Designing a minibinder against an ECF sigma-24 subunit

The site poses a problem of mixed chemistry: its helices display hydrophobic side chains among charged and polar ones, and a binder that covers them must repay the cost of displacing water. The target is an RNA polymerase sigma-24 subunit of the ECF subfamily, from Cytophagales. All structures and outcomes here are model predictions, untested by experiment.

Target sequence: MLFRRKSTFTDNDLLSVIEACRGNDVRAQRTLFRQYYSYAKSICLRYMANVDEADDVLNESFLKVFQHLGSYDSALPFKAWLRTIVVNTAISYHRKYHKLDTISATPANPAHTPPDVANTDETVVDRLSADEILSLVQQLPPVPRTVFMMHVVDGYSLREVADSLNANEATVRSHFLRARLRLQELVTMAHRSSHPQSSSRYYD

Starting binder: EEEEDEEERKKKLKKLKKLLQKMRKRIIRNLVLFALYDPYDDDGDEDGDTSSSESFQKSMNEIIDLLFDAMDIVDQQLQ

A model of the two together, with the target as the first chain:
């Protein structure tokens, strides 16, 4: 026998909205979705290559939110709890639909030093726009990209990344190093493409 | 008169939201660049204080969350 409790909540009181959502109040569920939509979608867009996949992950994430609100500890920040669900949903989506290589696989020889990016050049860094840098991140393979984005942008320690991905911490560090080295190469190549005449005059 | 003021207010709020989105994008850009060219090596800093790089990343992530809080306020005012 199923019944639904009639609940009262105030849109400005997060705890009241969450309690109403725990009672399966559809109005409260719509309110919570609306209030956190932009936050959750911005996270999805960091992990998914296209908008359609980001929307799929977003919708699946909110289904999981409503299914697991009973286990949410309201003494903890809700945005942090939500971010964990969204990131884990994105990881699961990659494993399911992109045949993600096993995260436990260790890349060969992570100590390799990139040739042209060993020296820091601040003028290279200063010439690329935010959109250009973000587009280069999207060129990474899914595993190194996920590790890089979790650590750098979403603030997970590499140990926390390993725990979230059920992977060895050394393997995660190897993926992070590979992502970093590859991005350094991509940034250097993008800078040379932006200023080709300066480079060719040097060698004439 | 009242509708004209409301329309002007919404235009200002949409402008503010776009600025907040640009600020967030700039912070993410800087986090990426910091991660690429930070001289601190995770595997080589047992002798020193490792907390400055992690503190910087945590502070930037907190600012990203504050920018979303500000955008939520703007969205509430646009309703």
């Amino acid at each position: 026998m199923l019944f639904r409790r009639k609940s009262t909540f105030t849109d400005n009181d997060l705890l009241s909205v969450i309690e109403a959502c725990r009672g399966n109040d559809v109005r409260a569920q719509r309110t919570l979705f609306r209030q956190y939509y932009s936050y959750a979608k911005s996270i999805c867009l960091r992990y998914m290559a296209n908008v359609d996949e980001a929307d799929d992950v977003l919708n699946e994430s909110f289904l999981k939110v409503f299914q697991h609100l009973g286990s949410y500890d309201s003494a903890l920040p809700f945005k942090a709890w939500l971010r964990t669900i969204v990131v884990n949903t994105a990881i699961s989506y990659h494993r399911k639909y992109h045949k993600l290589d096993t995260i436990s696989a260790t890349p060969a020889n992570p100590a390799h030093t990139p040739p042209d990016v060993a020296n820091t050049d601040e003028t290279v860094v200063d010439r690329l726009s935010a959109d250009e840098i973000l587009s280069l991140v999207q060129q990474l393979p899914p595993v190194p990209r996920t590790v890089f984005m979790m650590h750098v942008v979403d603030g997970y320690s590499l140990r926390e990344v390993a725990d979230s991905l059920n992977a060895n911490e050394a393997t995660v560090r190897s993926h992070f190093l590979r992502a970093r080295l590859r991005l350094q190469e991509l940034v250097t190549m993008a800078h040379r493409s932006s200023h080709p005449q300066s480079s060719s005059r040097y060698y004439d | 008169e009242e509708e004209e003021d409301e329309e002007e207010r919404k235009k200002k709020l949409k402008k503010l939201k776009k600025l907040l989105q640009k600020m967030r994008k700039r912070i993410i850009r800087n986090l990426v660049l910091f991660a690429l060219y930070d001289p601190y090596d995770d595997d080589g800093d047992e002798d020193g204080d490792t907390s400055s790089s992690e503190s910087f990343q945590k502070s930037m992530n907190e600012i990203i969350d504050l920018l979303f809080d500000a955008m939520d306020i703007v969205d509430q005012q646009l309703q």

The binder has 79 residues, forming two helices joined by a loop. Each step mutates the reference, meaning the best design so far, and is compared with it.

1. Asp42Glu lengthens an acidic residue in the binder's loop that has no steady contact with the target. Scoring this mutation suggests essentially unchanged predicted binding, and the reference stays. Glutamate finds no lasting partner either, which probably explains why the extra methylene group matters so little.

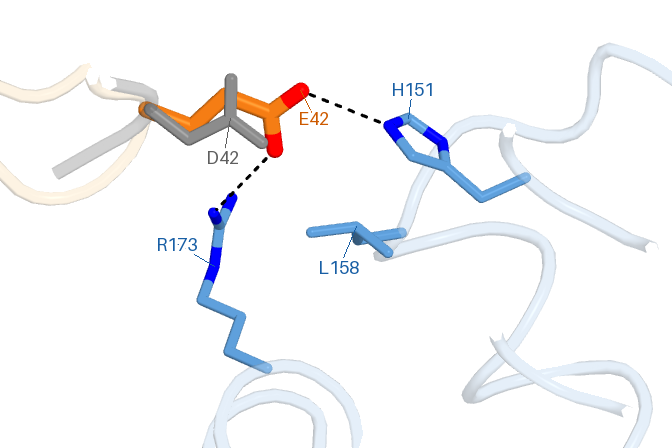
Asp42Glu, with the old side chain in gray, the new one in orange, and target His151, Leu158 and Arg173 in blue. Each close-up shows one of several predicted models, with close polar atoms joined by dashes; the description keeps to bonds found in a majority of the models.

2. Lys25Arg + Val32Thr + Ile64Tyr alters both helices. In helix 1, Lys25 forms a salt bridge with target Asp131, and Val32 rests against target Ile133, Val137 and Phe148; Ile64 in helix 2 has no steady contact. Assuming the binder acquires these mutations, the complex is predicted to be less stable, so they are dropped. The binder can no longer be placed reliably on the target. Burying threonine's hydroxyl among nonpolar groups is a plausible cause, although either partner mutation could contribute.

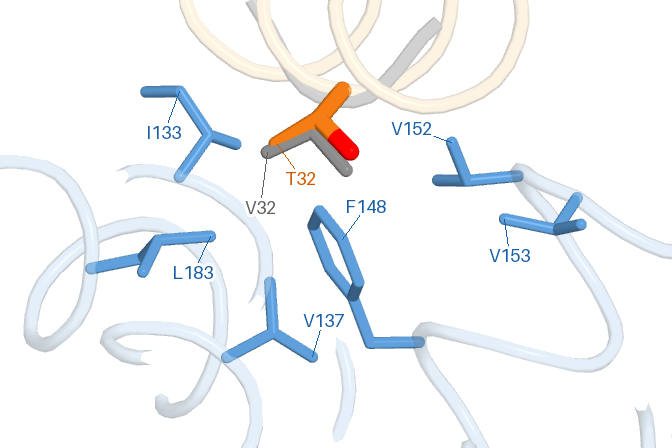
Val32Thr with target Ile133, Val137 and Phe148.

3. Asp72Ile replaces a helix 2 carboxylate that only grazes target Gln35 and Lys79. Relative to the reference, it makes a far better predicted binder, which becomes the new reference. Isoleucine packs against target Tyr36 and Lys79, and binder Gln57 and Gln76 gain hydrogen bonds to the target. A nearby lysine might seem to call for an acid, but its hydrocarbon stem and the tyrosine ring apparently offer a better seat for a nonpolar group.

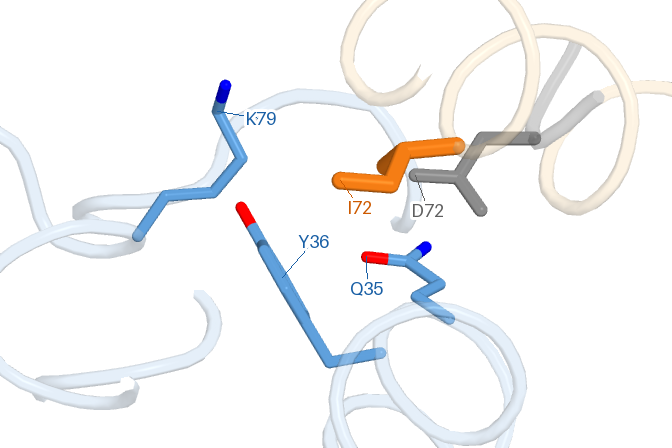
Asp72Ile with target Gln35, Tyr36 and Lys79.

4. Ala35His + Asp41Pro + Phe68Asn spans the binder. Ala35 in helix 1 touches target Phe148 and Val152, Asp41 in the loop lacks a steady partner, and Phe68 in helix 2 meets target Tyr39 and Ser42. Scoring the set suggests better predicted binding, and all three are carried forward. Histidine keeps the contact with target Val152 and a backbone hydrogen bond to target Arg180. Proline now lies against that arginine, while asparagine retains target Tyr39. Proline may help by stiffening the loop, but the credit cannot be divided.

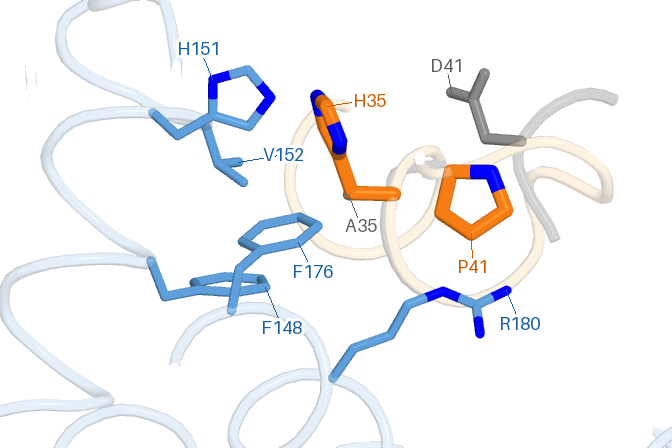
Ala35His and Asp41Pro with target Phe148, Val152 and Arg180.

5. Val32Ile + Gln76Lys + Gln79Ser changes helix 1 and the binder's C-terminal end. Val32 touches target Ile133 and Phe148, Gln76 meets target Gln35 and hydrogen-bonds to the backbone of target Asp11, and Gln79 makes only glancing contacts. With these mutations, the complex is expected to be about as stable as before, and the reference stays. Isoleucine keeps valine's partners, lysine loses the hydrogen bond, and serine touches target Arg34. The effects may be small or may cancel.

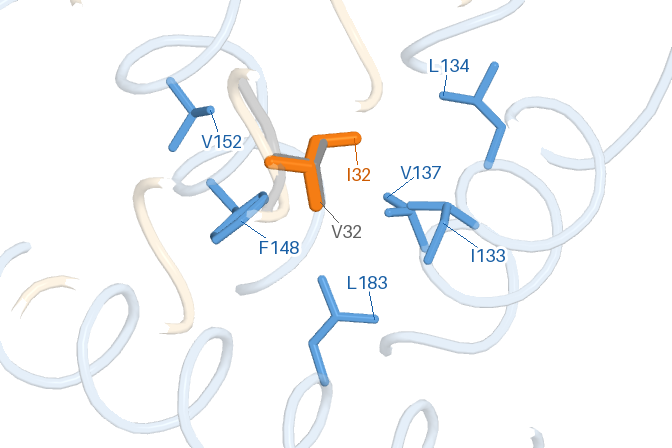
Val32Ile with target Ile133, Val137 and Phe148.

6. Val32Ile + Asp42Phe + Gln57Lys again changes the valine beside target Ile133 and Phe148. Binder Asp42 by now forms a salt bridge with target Arg173, and Gln57 in helix 2 bonds to the backbone of target Val152. The result is a better predicted binder and becomes the reference. Phenylalanine lies against target Leu158, Arg173 and Leu177, while binder Asp45 takes over the salt bridge, despite approaching target Glu169. Isoleucine keeps the same partners and lysine has no steady one, so the new loop packing is the likeliest explanation, though it is not isolated.

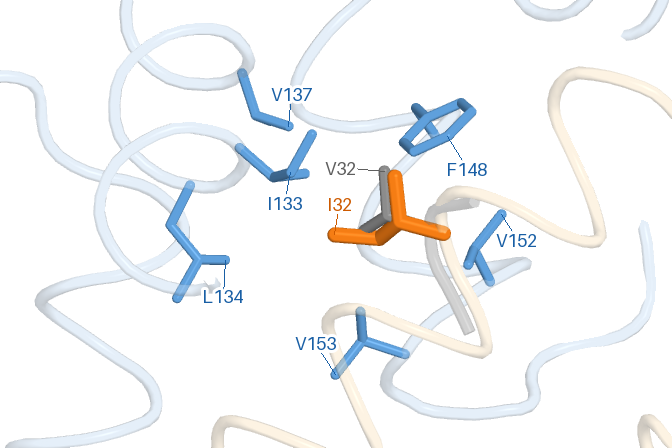
Val32Ile with target Ile133, Phe148 and Val153.

7. Asn61Leu removes a helix 2 amide that hydrogen-bonds to the backbone of target Val152 and Val153. Scoring it suggests about the same predicted binding, and asparagine stays. Leucine settles against target Val153 and Gly155, so nonpolar contact seems to compensate for the lost hydrogen bonds.

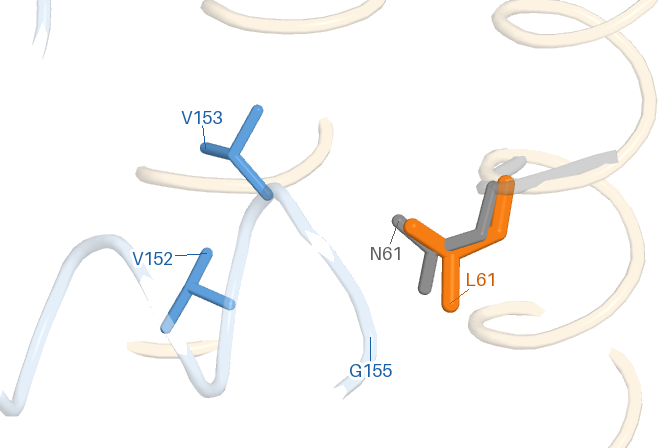
Asn61Leu with target Val152, Val153 and Gly155.

8. Met71Ile + Asp75Ala + Leu78Ile alters the end of helix 2, where only Asp75 of the three has a steady partner, target Gln35. If the binder acquires them, the modelled complex is about as stable as before, and none is kept. Alanine preserves that contact, binder Ile71 just brushes target Ser38, and binder Ile78 stays clear. These side chains probably bury too little surface to matter much.

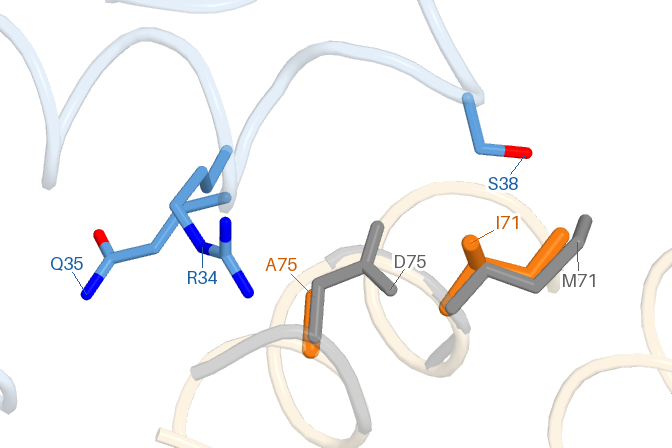
Asp75Ala and Met71Ile with target Arg34, Gln35 and Ser38.

9. Tyr37Lys replaces a ring at the end of helix 1 that leans on target Gln184. Relative to the reference, it makes a roughly equivalent predicted binder, and tyrosine stays. Lysine touches target Val125 and forms a salt bridge with target Asp126. The ion pair may only just repay the lost ring contact and the cost of stripping water from the charges.

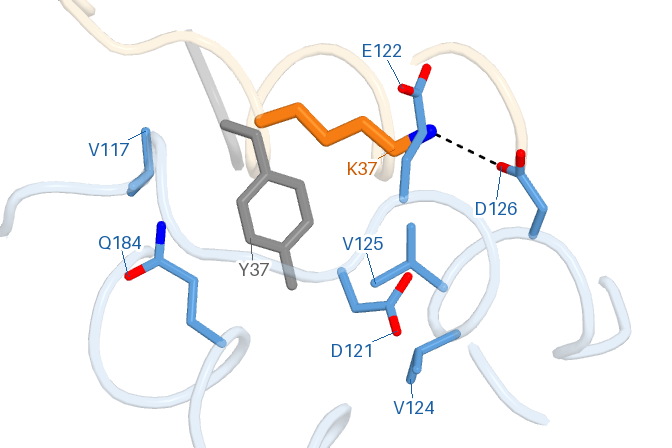
Tyr37Lys with target Val125, Asp126 and Gln184.

10. Leu31Val shortens a helix 1 side chain that touches target Val152. Scoring suggests little change in predicted binding, so leucine remains. Valine reaches the same partner, which implies that this contact does not need leucine's full length.

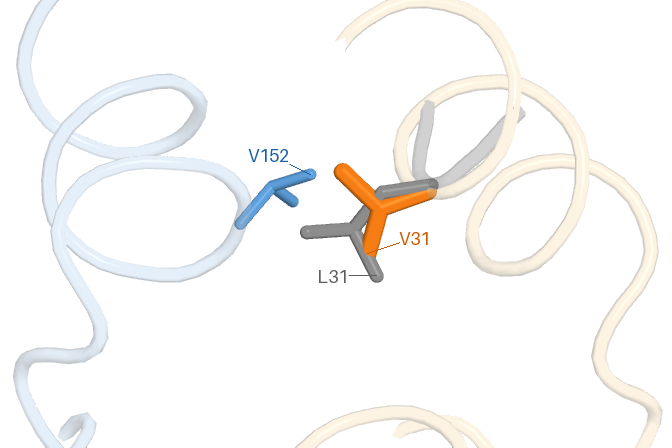
Leu31Val with target Val152.

11. Gln76Lys, now alone, adds a charge where helix 2 meets target Gln35. Assuming this mutation, the complex is predicted to be about as stable as before, and the reference stays. Lysine keeps the contact but forms no salt bridge, so its charge presumably adds little.

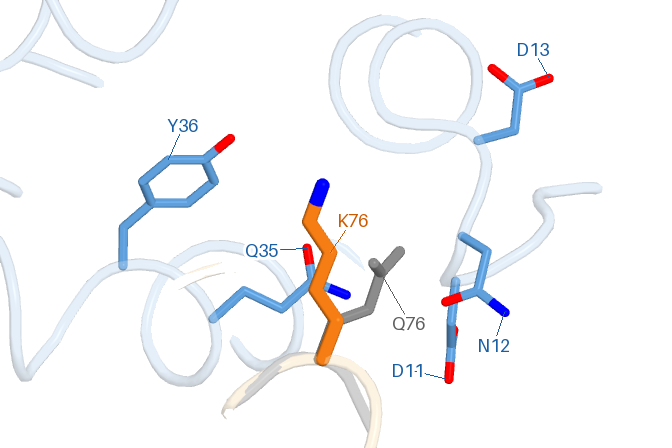
Gln76Lys with target Asp11, Asp13 and Gln35.

12. Leu36Tyr + Asp69Tyr + Asp75Gln changes both helices. Leu36 in helix 1 sits among target Phe148, Arg180 and Leu183, its backbone bonded to target Arg180 and Gln184. In helix 2, Asp69 pairs with target Lys79 and Asp75 touches target Gln35. The set makes a far poorer predicted binder than the reference and is discarded. The binder shifts, and its Tyr36 loses target Phe148 and the backbone bonds while reaching target Val125 and Val187. Neither new helix 2 residue holds a contact, and the salt bridges to target Lys79 vanish. Tyrosine may be too bulky for leucine's pocket, though the lost charge pairing could also matter.

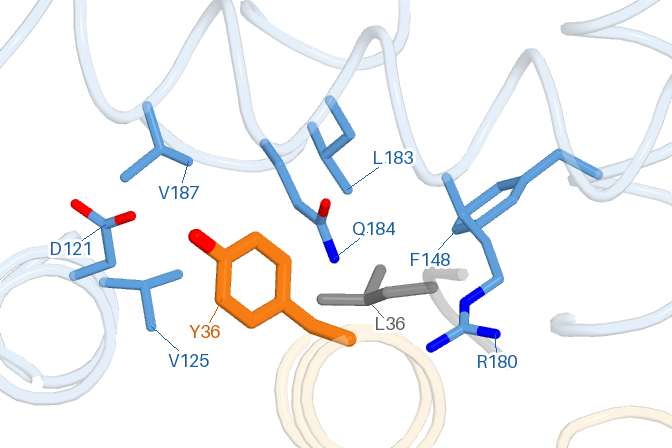
Leu36Tyr with target Val125, Phe148, Arg180, Leu183 and Val187.

13. Arg24Ala + Ile28Trp + His35Leu lies wholly in helix 1. Arg24 skims target Ser42, Ile28 touches target Val153, and His35 rests on target Val152. Scoring the set suggests poorer predicted binding, and it is dropped. Alanine has no steady contact, leucine keeps histidine's partners, and tryptophan adds target Ile133 and Leu134, which binder Arg29 and Lys25 respectively lose. The large ring may gain its contacts by crowding out its neighbours, but the cause is not isolated.

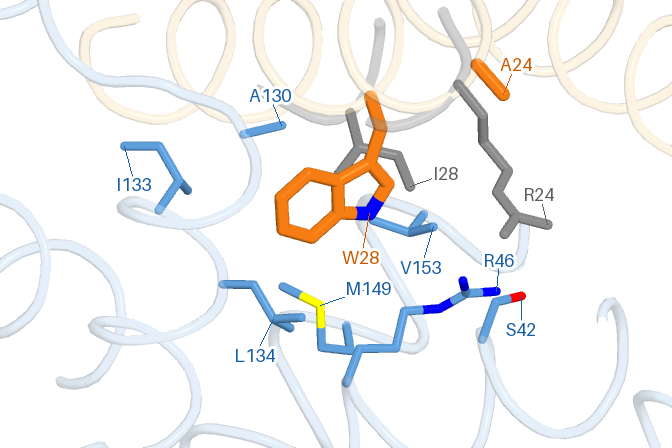
Ile28Trp and Arg24Ala with target Ser42, Ile133, Leu134 and Val153.

14. Asp45Trp + Asn61Phe + Asp65Tyr puts aromatic rings in the loop and helix 2. Binder Asp45 and Asp65 form salt bridges with target Arg173 and Lys79 respectively, and Asn61 bonds to the target's backbone. With these mutations, the complex is expected to be less stable, and the reference stays. Tryptophan meets target Leu158, phenylalanine target Val153 and Gly155, and tyrosine target Lys79. Since leucine is tolerated at position 61, the lost salt bridges or the added bulk are likelier causes than the loss of the amide.

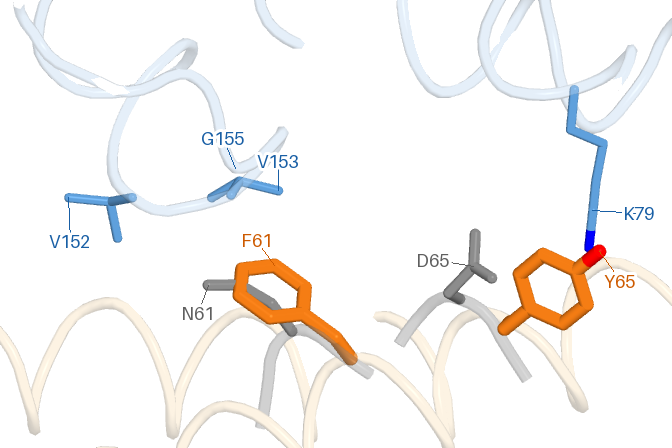
Asn61Phe and Asp65Tyr with target Lys79, Val153 and Gly155.

15. Leu36Gln changes only the helix 1 leucine that sits among target Phe148, Arg180 and Leu183. Relative to the reference, it makes a far poorer predicted binder and is rejected. Glutamine keeps the backbone hydrogen bonds and even adds a bond to the backbone of target Arg180, but loses target Phe148. That bond apparently cannot pay for placing an amide in a hydrophobic pocket. Together with step 12, this points to a need for both nonpolar character and suitable size.

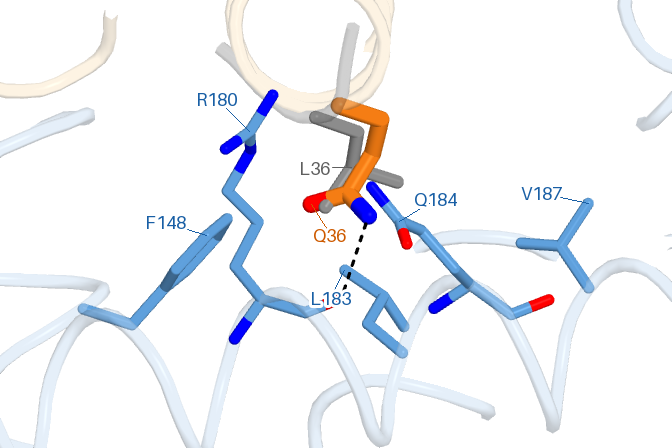
Leu36Gln with target Phe148, Arg180, Leu183 and Gln184.

16. His35Asn + Phe42Glu + Gln76Lys changes the histidine on target Val152, the loop ring against target Leu158, Arg173 and Leu177, and the glutamine beside target Gln35. Scoring suggests poorer predicted binding, so none is kept. Asparagine and lysine preserve the old contacts. Glutamate pairs with target Arg173 but gives up both leucines, and binder Asp45 loses its salt bridge. Lost loop packing is a likely cause, consistent with step 6.

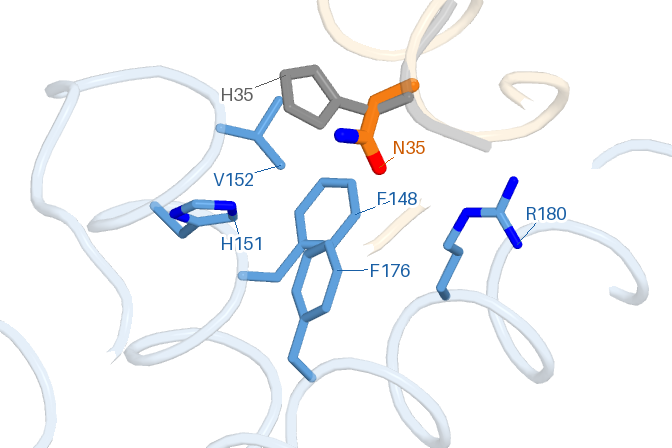
His35Asn with target Phe148, Val152 and Arg180.

17. His35Gln + Ile64Val + Asp75Leu again replaces the histidine on target Val152. In helix 2, Ile64 grazes target Val153 and Asp75 touches target Gln35. Assuming these mutations, the modelled complex is less stable, and the reference stays. The new glutamine adds target Phe148 and Phe176, valine has no steady contact, and leucine keeps aspartate's partner. Binder Lys17, Leu31 and Ile72 lose contacts while others gain them, so the contacts give no clear explanation.

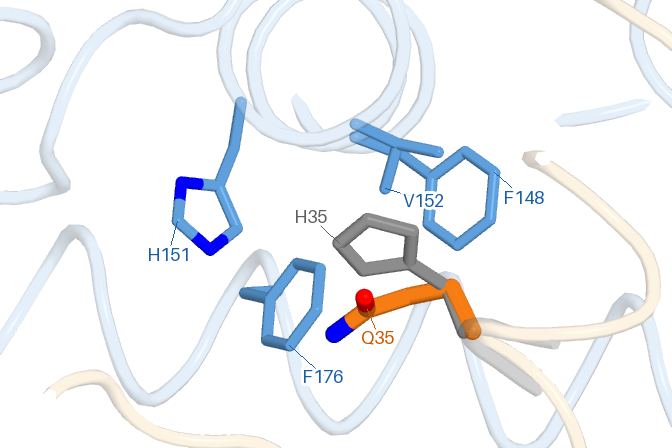
His35Gln with target Phe148, Val152 and Phe176.

18. Ile32Leu + His35Ser + Asn61Ser changes the isoleucine on target Ile133 and Phe148, the histidine on target Val152, and the asparagine bonded to the target's backbone. The result is a poorer predicted binder than the reference and is dropped. Leucine adds target Met149 and Val153, binder Ser35 keeps histidine's contacts, and binder Ser61 loses the hydrogen bonds. The salt bridge from binder Asp45 also disappears. Unlike leucine in step 7, serine at position 61 offers no packing in exchange, which may contribute.

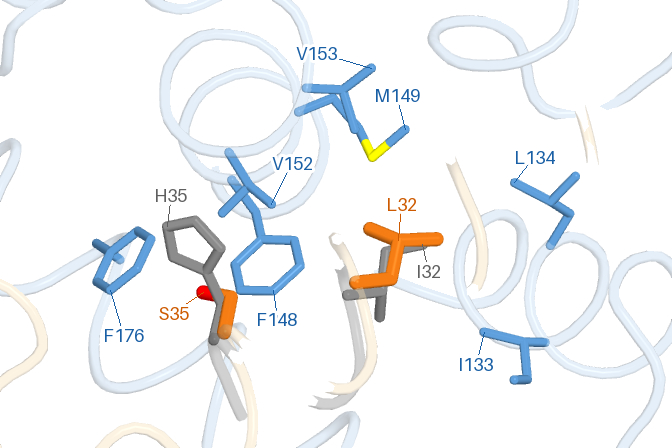
Ile32Leu and His35Ser with target Ile133, Phe148, Met149 and Val152.

The best design overall is the reference from step 6, predicted to bind far better than the start. It carries Val32Ile + Ala35His + Asp41Pro + Asp42Phe + Gln57Lys + Phe68Asn + Asp72Ile.

Final binder: EEEEDEEERKKKLKKLKKLLQKMRKRIIRNLILFHLYDPYPFDGDEDGDTSSSESFKKSMNEIIDLLNDAMIIVDQQLQ

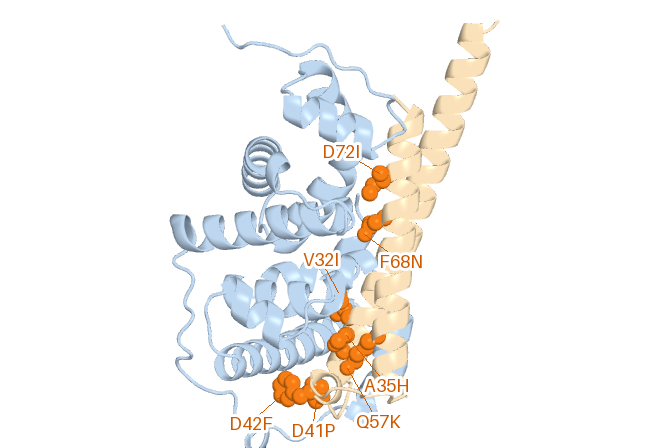
The final complex, with the target in pale blue, the binder in pale orange, and side chains that differ from the start as orange spheres.

The predictions favor a binder with well-fitted nonpolar side chains in each of its segments. Single mutations give the clearest cases: leucine at binder position 36, against target Phe148 and Leu183, and isoleucine at 72, against target Tyr36, Tyr39 and Lys79. Combined mutations lend more tentative support to valine or isoleucine at 32, proline at 41 and phenylalanine at 42. Histidine at 35 also appears worth keeping, since every set that replaces it fares worse, although it is never changed alone.

Around these anchors, the predictions favor keeping acids at binder positions 45, 65 and 69, facing target Arg173 and Lys79. Position 61 accepts either a hydrogen-bonding asparagine or a leucine, and positions 31, 37 and 76 tolerate the replacements tried. The changes to avoid are polar groups at the nonpolar anchors, above all position 36, and probably large rings that displace existing packing or salt bridges.